# A nanobody against a DUF86 domain-containing protein: what suits the target's acidic helices

## The starting design and how it sits

What is the target, and what is the binder?

The target is a DUF86 domain-containing protein from Pseudomonadota, and the binder is a nanobody, a single antibody domain that makes contact mainly through three loops, CDR1 to CDR3. Every verdict on binding here is a forecast drawn from a modelled interface; the structures are computed too, and nothing has been measured. Residues are numbered in sequence along each chain, not by an antibody scheme.

Target sequence: MPSRPPRHDPADCLTDIIDNAERIERYLAGMDRAAFEADGRTRDAVERCVERVCEAVHRLGDRAEALMPGDPWGDIRGTGNRLRHAYDRVDPDVIWAAARHEVPALAADARRALERLEDSDSDGG

Starting nanobody sequence: DVQLQASGGGSVQAGGSLRLSCVASQNIDRFYALGWYRQVPGSQRERVALIIRSYPTYAGSVEGRFTISRDNAKNSIYLQMNNLKPEDSAVYYCRAHRKRVYWGQGTQVTVSS

How does the starting design sit?

It lies across target helices rich in acidic residues. In CDR1, Tyr32 hydrogen-bonds to target Asp9 and Asp12 and rests on Ala11, Asp12 and Leu114, while Ala33 touches Glu118. In CDR2, Ile52 meets Leu114, Arg53 pairs with Asp19 and lies along Thr15 and Ile18, Ser54 hydrogen-bonds to Glu22, and Tyr55 covers Ile18, Glu22 and Arg111, with a hydrogen bond to Glu22. In CDR3, Arg95 pairs with Glu118, His97 contacts Glu118 and Asp121, and Arg98 pairs with Asp12. The framework adds Arg47, in a salt bridge with Asp119.

## CDR1 beside Asp12 and Leu114

What happens when p.Tyr32Ile in CDR1 is combined with p.His97Phe in CDR3?

Prediction: this variant is predicted to weaken binding by a large margin, so the starting design remains the best design so far. Tyr32 had joined hydrogen bonds to Asp9 and Asp12 with packing on Leu114, and His97 had hydrogen-bonded to Glu118 and Asp121. The model no longer places the binder reliably, so no new contacts can be read. Both replacements remove polar groups beside acids, which may contribute, but the two effects cannot be separated.

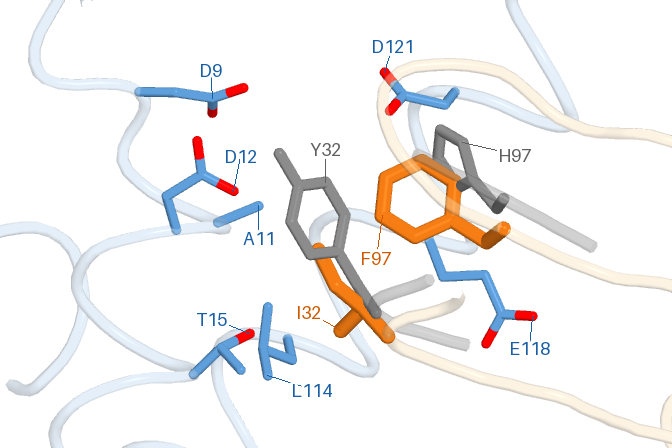
Close-up of p.Tyr32Ile and p.His97Phe, old side chains gray and new ones orange, with target residues including Asp12, Leu114, Glu118 and Asp121 in blue. Here and below, any dashes link polar atoms that lie close in one sampled model; only those that persist from model to model count as bonds in the text.

What does p.Tyr32His do on its own?

Prediction: it is predicted to strengthen binding, and His32 is carried forward in the best design so far. The histidine still packs on target Ala11 and Leu114, but its hydrogen bond now goes to Glu118 instead of Asp9 and Asp12. Elsewhere, binder Lys99 gains a salt bridge with Asp12. A likely reason is that histidine keeps an aromatic ring for Leu114 while adding a side chain that can carry positive charge among acids.

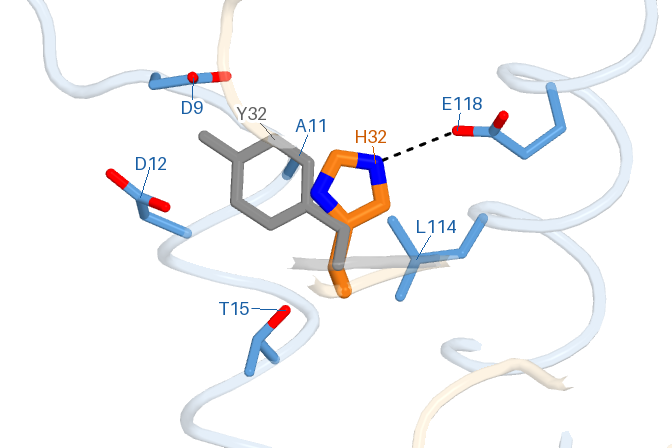
Close-up of p.Tyr32His, with target residues including Ala11, Asp12, Leu114 and Glu118.

## CDR2 over Ile18, Glu22 and Arg111

Does Tyr55 need its hydroxyl group, or will p.Tyr55Phe serve?

Prediction: the change is predicted to leave binding about level, and Tyr55 stays. Before it, Tyr55 packs on target Ile18, Glu22 and Arg111 and hydrogen-bonds to Glu22. Phe55 keeps only the packing on Arg111. Phenylalanine has the ring but not the hydroxyl, so the lost hydrogen bond is expected; the near-even result suggests that it contributes little here.

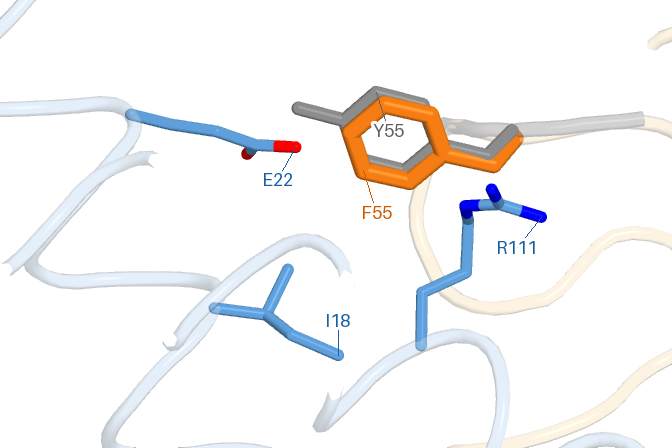
Close-up of p.Tyr55Phe, with target residues Ile18, Glu22 and Arg111.

## The basic side chains around Asp12

Can the positive charge move from one loop to another, with p.His32Lys in CDR1 and p.Lys99Tyr in CDR3?

Prediction: this pair is predicted to weaken binding greatly, and neither change is kept. In the best design so far, His32 packs on target Ala11 and Leu114 and hydrogen-bonds to Glu118, while Lys99 pairs with Asp12. The altered complex has no dependable placement, so the fate of those contacts is unknown. Lysine brings charge but no ring to position 32, which may matter beside Leu114, though the loss of Lys99 could equally be responsible.

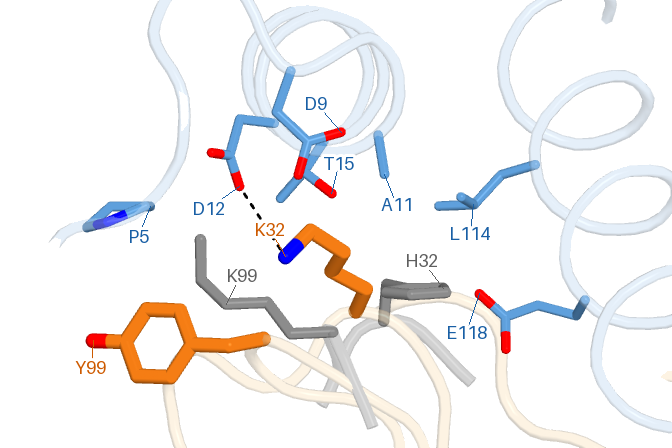
Close-up of p.His32Lys and p.Lys99Tyr, with target residues including Asp9, Ala11, Asp12, Leu114 and Glu118.

What if three polar side chains give way at once, through p.His32Phe, p.Ser54Pro and p.Arg98Leu?

Prediction: the combination is predicted to weaken binding severely, and the best design so far is unchanged. It had His32 on Ala11 and Leu114 with a hydrogen bond to Glu118, Ser54 hydrogen-bonded to Glu22, and Arg98 paired with Asp12. The model gives no trustworthy arrangement afterward. Replacing three polar groups with nonpolar ones on an acidic surface is a plausible cause, but the share of each is unknown.

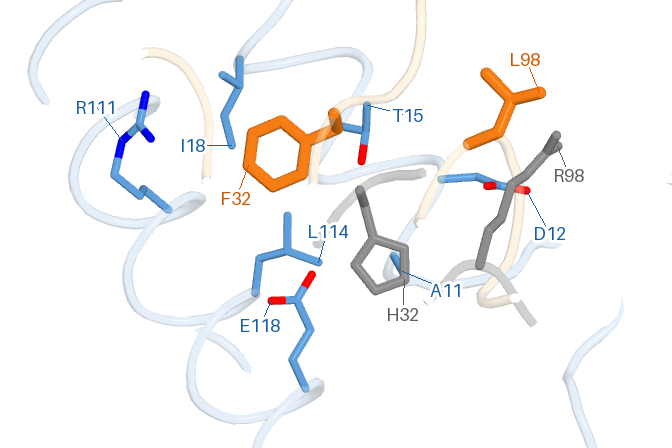
Close-up of p.His32Phe and p.Arg98Leu, with target residues including Ala11, Asp12, Leu114 and Glu118.

## CDR3 along Glu118 and Asp121

Does a longer nonpolar side chain at the end of CDR3, p.Val101Leu, find something to touch?

Prediction: it is predicted to make little difference, and Val101 remains. Valine has no lasting contact with the target, and leucine makes only a slight one with Asp121. The extra size gains almost nothing in this setting, which fits the nearly level result.

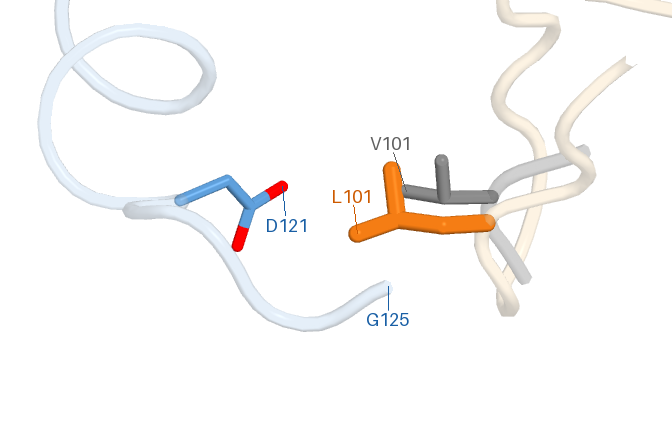
Close-up of p.Val101Leu, with target residues Asp121 and Gly125.

How does CDR3 respond to p.Arg95Lys together with p.Lys99Thr?

Prediction: the variant is predicted to weaken binding, so Arg95 and Lys99 both stay. Lys95 preserves the salt bridge with target Glu118 that Arg95 made. Thr99, however, gives up the salt bridge with Asp12 and grazes Asp9 instead. The loss of a positive charge at position 99 may explain the drop, although the swap at position 95 cannot be ruled out.

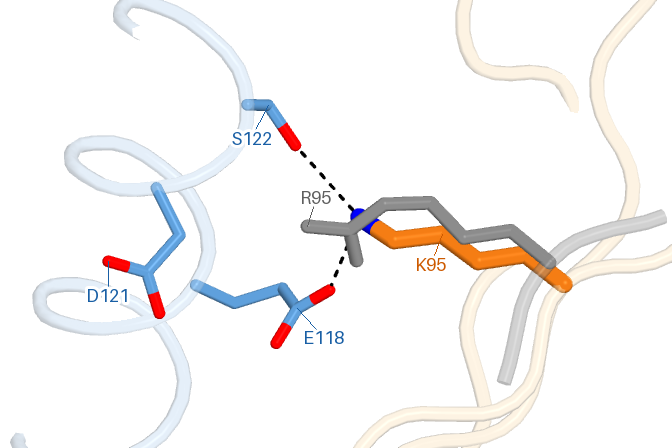
Close-up of p.Arg95Lys, with target residues Glu118, Asp121 and Ser122.

Can a larger polar ring replace His97, as in p.His97Tyr?

Prediction: binding is predicted to stay about the same, and His97 is retained. His97 packs on target Glu118 and Asp121 and hydrogen-bonds to Glu118. Tyr97 keeps that packing, adds Leu117 and moves the hydrogen bond to Asp121. Meanwhile His32 turns from Glu118 to hydrogen bonds with Asp12 and Thr15, Ala33 loses its contact with Glu118, and Lys99 loses Asp12. Gains and losses appear to offset one another.

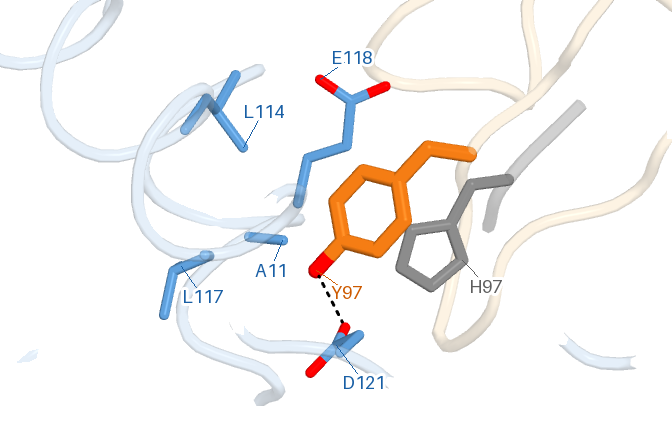
Close-up of p.His97Tyr, with target residues including Leu117, Glu118 and Asp121.

## CDR2 and CDR3 together

What follows from p.Tyr55Phe, p.Thr57Ile and p.His97Met in one variant?

Prediction: together they are predicted to weaken binding, and none is carried forward. Phe55 retains only Arg111 from tyrosine's contacts with Ile18, Glu22 and Arg111. Ile57 packs on target Glu115, where Thr57 had a marginal contact. Met97 still packs on Glu118 but loses its hydrogen bond there and its contact with Asp121. Less polar side chains beside acids may be the trouble; since p.Tyr55Phe alone was about level, suspicion falls on the other two changes, without proof.

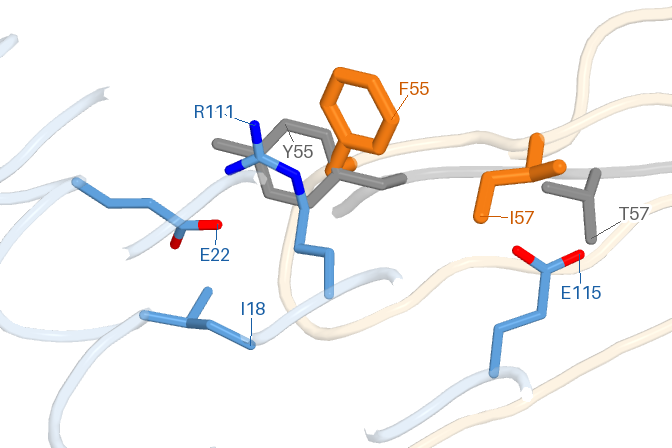
Close-up of p.Tyr55Phe and p.Thr57Ile, with target residues Ile18, Glu22, Arg111 and Glu115.

What about p.Ala33Ser, p.Arg53Tyr and p.Val101Ala, one change in each loop?

Prediction: this trio is predicted to weaken binding drastically, leaving the best design so far as it was. Ala33 had packed on target Glu118, Arg53 had paired with Asp19 while lying on Thr15 and Ile18, and Val101 had no firm contact. No reliable placement emerges from the model. The loss of arginine's positive charge opposite Asp19 is a reasonable suspect, but the variant does not isolate it.

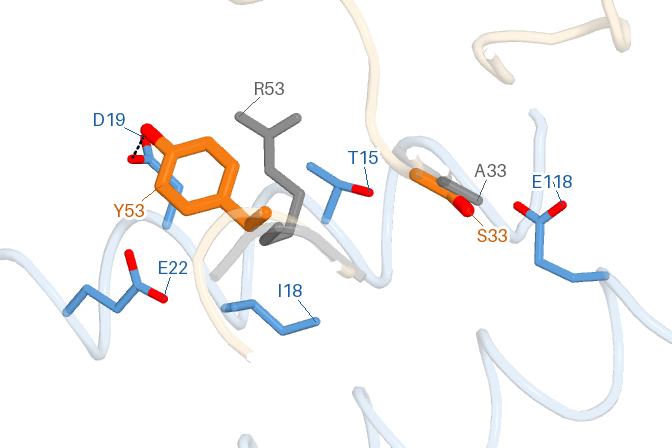
Close-up of p.Arg53Tyr and p.Ala33Ser, with target residues including Thr15, Ile18, Asp19 and Glu118.

## CDR1 and CDR3 near the end of the site

How do p.Ala33Ser, p.His97Tyr and p.Val101Leu behave as a set?

Prediction: the set is predicted to strengthen binding, and all three changes join His32 in the best design so far. Ser33 hydrogen-bonds to target Glu118, which Ala33 could only pack against. Tyr97 packs on Glu118 and Asp121 and hydrogen-bonds to Asp121, while Leu101 now packs on Ser122. Arg47 also gains a salt bridge with Glu115, though Lys99 loses Asp12. The tyrosine and leucine changes were each about neutral alone, so the benefit may depend on the combination or on Ser33.

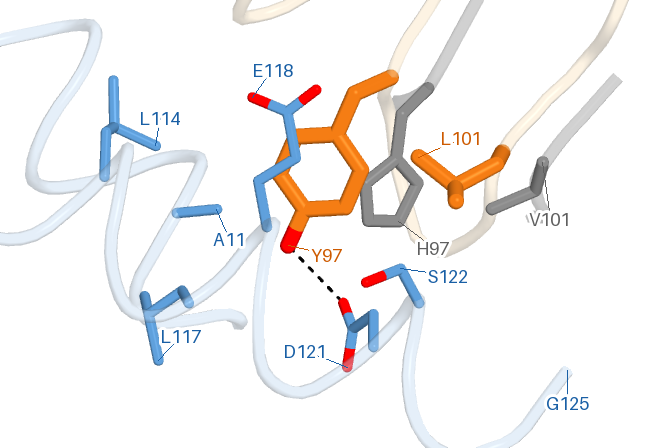
Close-up of p.His97Tyr and p.Val101Leu, with target residues including Leu117, Glu118, Asp121 and Ser122.

What does the design do with p.Tyr55Phe in CDR2 and p.Arg98Gly in CDR3?

Prediction: the pair is predicted to strengthen binding, so Phe55 and Gly98 are both carried forward. Phe55 keeps Arg111 but not tyrosine's packing on Ile18 and Glu22. Gly98 has no lasting contact, whereas Arg98 had paired with target Asp12. In return, Arg47 gains a salt bridge with Glu118, Leu101 packs on Asp121, and Tyr97 trades packing on Asp121 for Leu117. The direct losses do not explain the gain; the contacts made elsewhere may, and credit cannot be divided between the two changes.

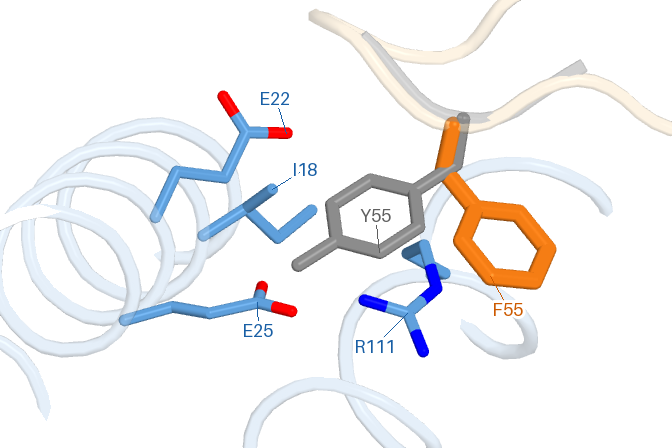
Close-up of p.Tyr55Phe, with target residues Ile18, Glu22, Glu25 and Arg111.

## The CDR2 contact with Glu22

Would a nonpolar side chain do at position 54, as in p.Ser54Ile?

Prediction: the change is predicted to weaken binding, and Ser54 stays. Serine hydrogen-bonds to target Glu22 through both its side chain and its backbone. Ile54 packs on Glu22 but loses both bonds. Phe55 gains contact with Ile18, while Arg47 loses its salt bridge with Glu118. A nonpolar side chain is probably a poor exchange for a polar one facing an acid.

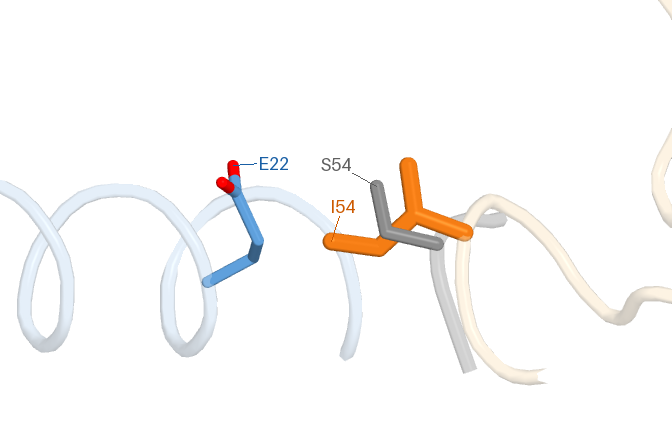
Close-up of p.Ser54Ile, with target residue Glu22.

## CDR1 and the end of CDR3 again

Can p.His32Asn, paired with p.Phe55Met, hold the same ground without the rings?

Prediction: the variant is predicted to weaken binding, and His32 and Phe55 remain. Asn32 makes more hydrogen bonds than histidine did, reaching Asp12, Thr15 and the backbone of Ala11, and it still packs on Ala11 and Leu114. Met55 stays on Arg111. But Arg47 loses Glu118 and Leu101 loses Asp121. Both changes remove an aromatic ring, a possible reason that more hydrogen bonds do not help.

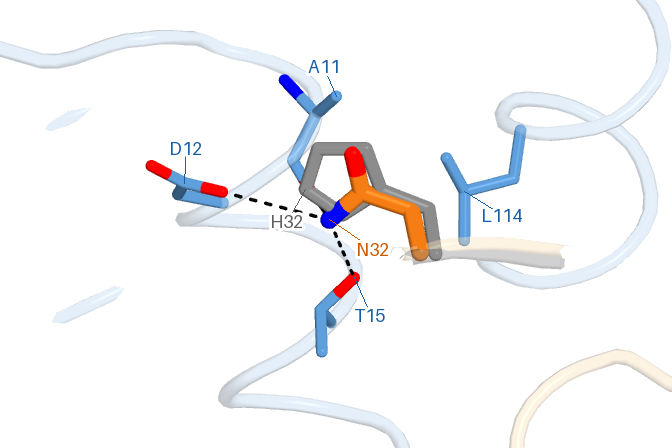
Close-up of p.His32Asn, with target residues Ala11, Asp12, Thr15 and Leu114.

And if the ring at 32 stays but its polarity goes, with p.His32Phe alongside p.Leu101Ser?

Prediction: this pair is predicted to weaken binding by a wide margin, and the best design so far stands. Phe32 packs on target Ala11, Asp12, Thr15 and Leu114, but histidine's hydrogen bond to Thr15 is gone. Ser101 hydrogen-bonds to Asp121 and gives up leucine's packing on Glu118, Asp121 and Ser122. Arg47 loses Glu118, while Arg95 and Tyr37 gain hydrogen bonds there. Lost polarity at 32 and lost bulk at 101 are both plausible causes, not separable here.

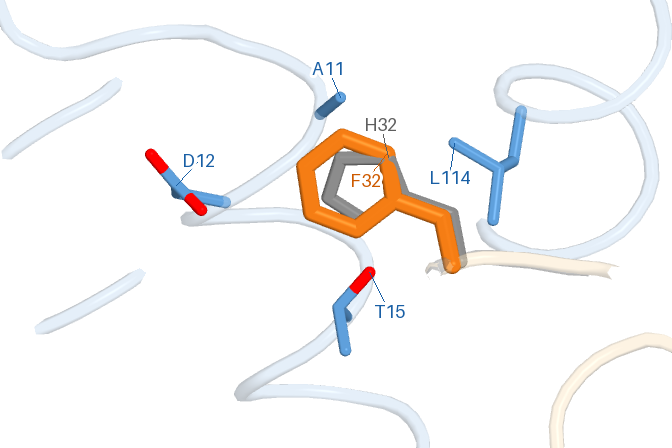
Close-up of p.His32Phe, with target residues Ala11, Asp12, Thr15 and Leu114.

How much does the size of Leu101 matter, judged by p.Leu101Ala?

Prediction: trimming it is predicted to weaken binding, and Leu101 is kept. Leucine packs on target Glu118, Asp121 and Ser122; Ala101 has only a backbone hydrogen bond to Asp121. New contacts from Arg47, Leu50 and Arg95 do not make up the difference. The smaller side chain probably covers too little of the surface.

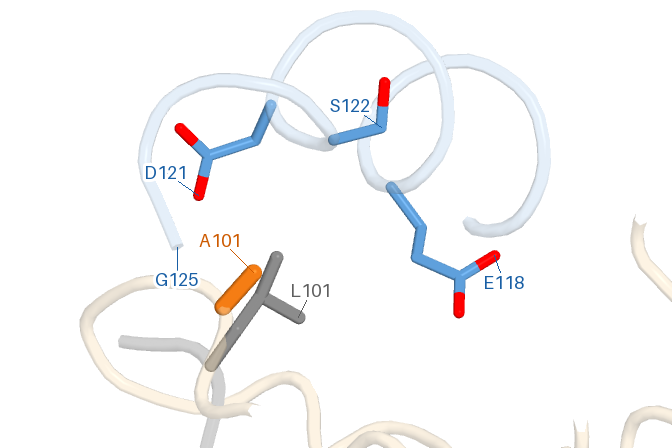
Close-up of p.Leu101Ala, with target residues Glu118, Asp121, Ser122 and Gly125.

## The final design

Which design comes out best overall?

It is the one carrying p.Tyr32His, p.Ala33Ser, p.Tyr55Phe, p.His97Tyr, p.Arg98Gly and p.Val101Leu, predicted to bind far more strongly than the starting design.

Final nanobody sequence: DVQLQASGGGSVQAGGSLRLSCVASQNIDRFHSLGWYRQVPGSQRERVALIIRSFPTYAGSVEGRFTISRDNAKNSIYLQMNNLKPEDSAVYYCRAYGKRLYWGQGTQVTVSS

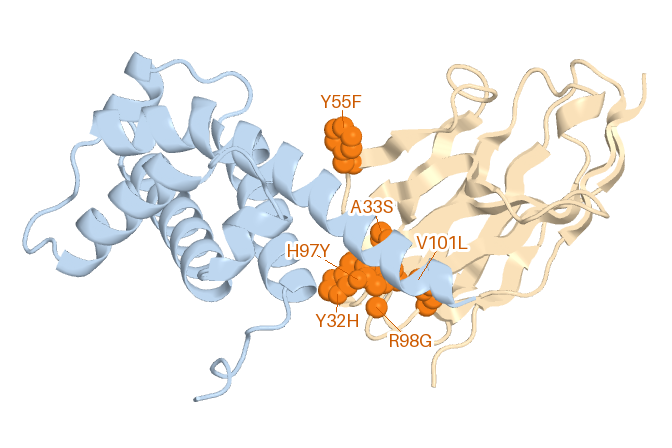
The whole final complex, target pale blue and binder pale orange, with the side chains that differ from the start as orange spheres.

## What this target wants from a binder

Which positions carry the interface, and what does each need?

The predictions favor a binder that answers acidic helices with positive charge and hydrogen bonds, and uses rings and nonpolar bulk where there is something to cover. At position 32, histidine is the best supported choice: it improved on tyrosine by itself, while isoleucine, lysine, phenylalanine and asparagine all appeared in weaker variants, each alongside other changes. At 54, serine suits Glu22 better than isoleucine. At 101, leucine's bulk matters in the final setting, although it made little difference earlier, so its value depends on its neighbors.

Where is the evidence softer?

Arg53 and Arg95 face Asp19 and Glu118 and look worth keeping, but no variant tests either alone. Ser33 occurs in both a stronger and a much weaker combination. Tyr97 and Phe55 are each about neutral alone and belong to successful sets. Arg98 can evidently be given up in the right company, as glycine there came with a gain.

What should be avoided?

The predictions disfavor nonpolar replacements for side chains that hydrogen-bond to acids, especially at 54, and trimming Leu101. They also caution against counting contacts: asparagine at 32 came with extra hydrogen bonds and a weaker prediction.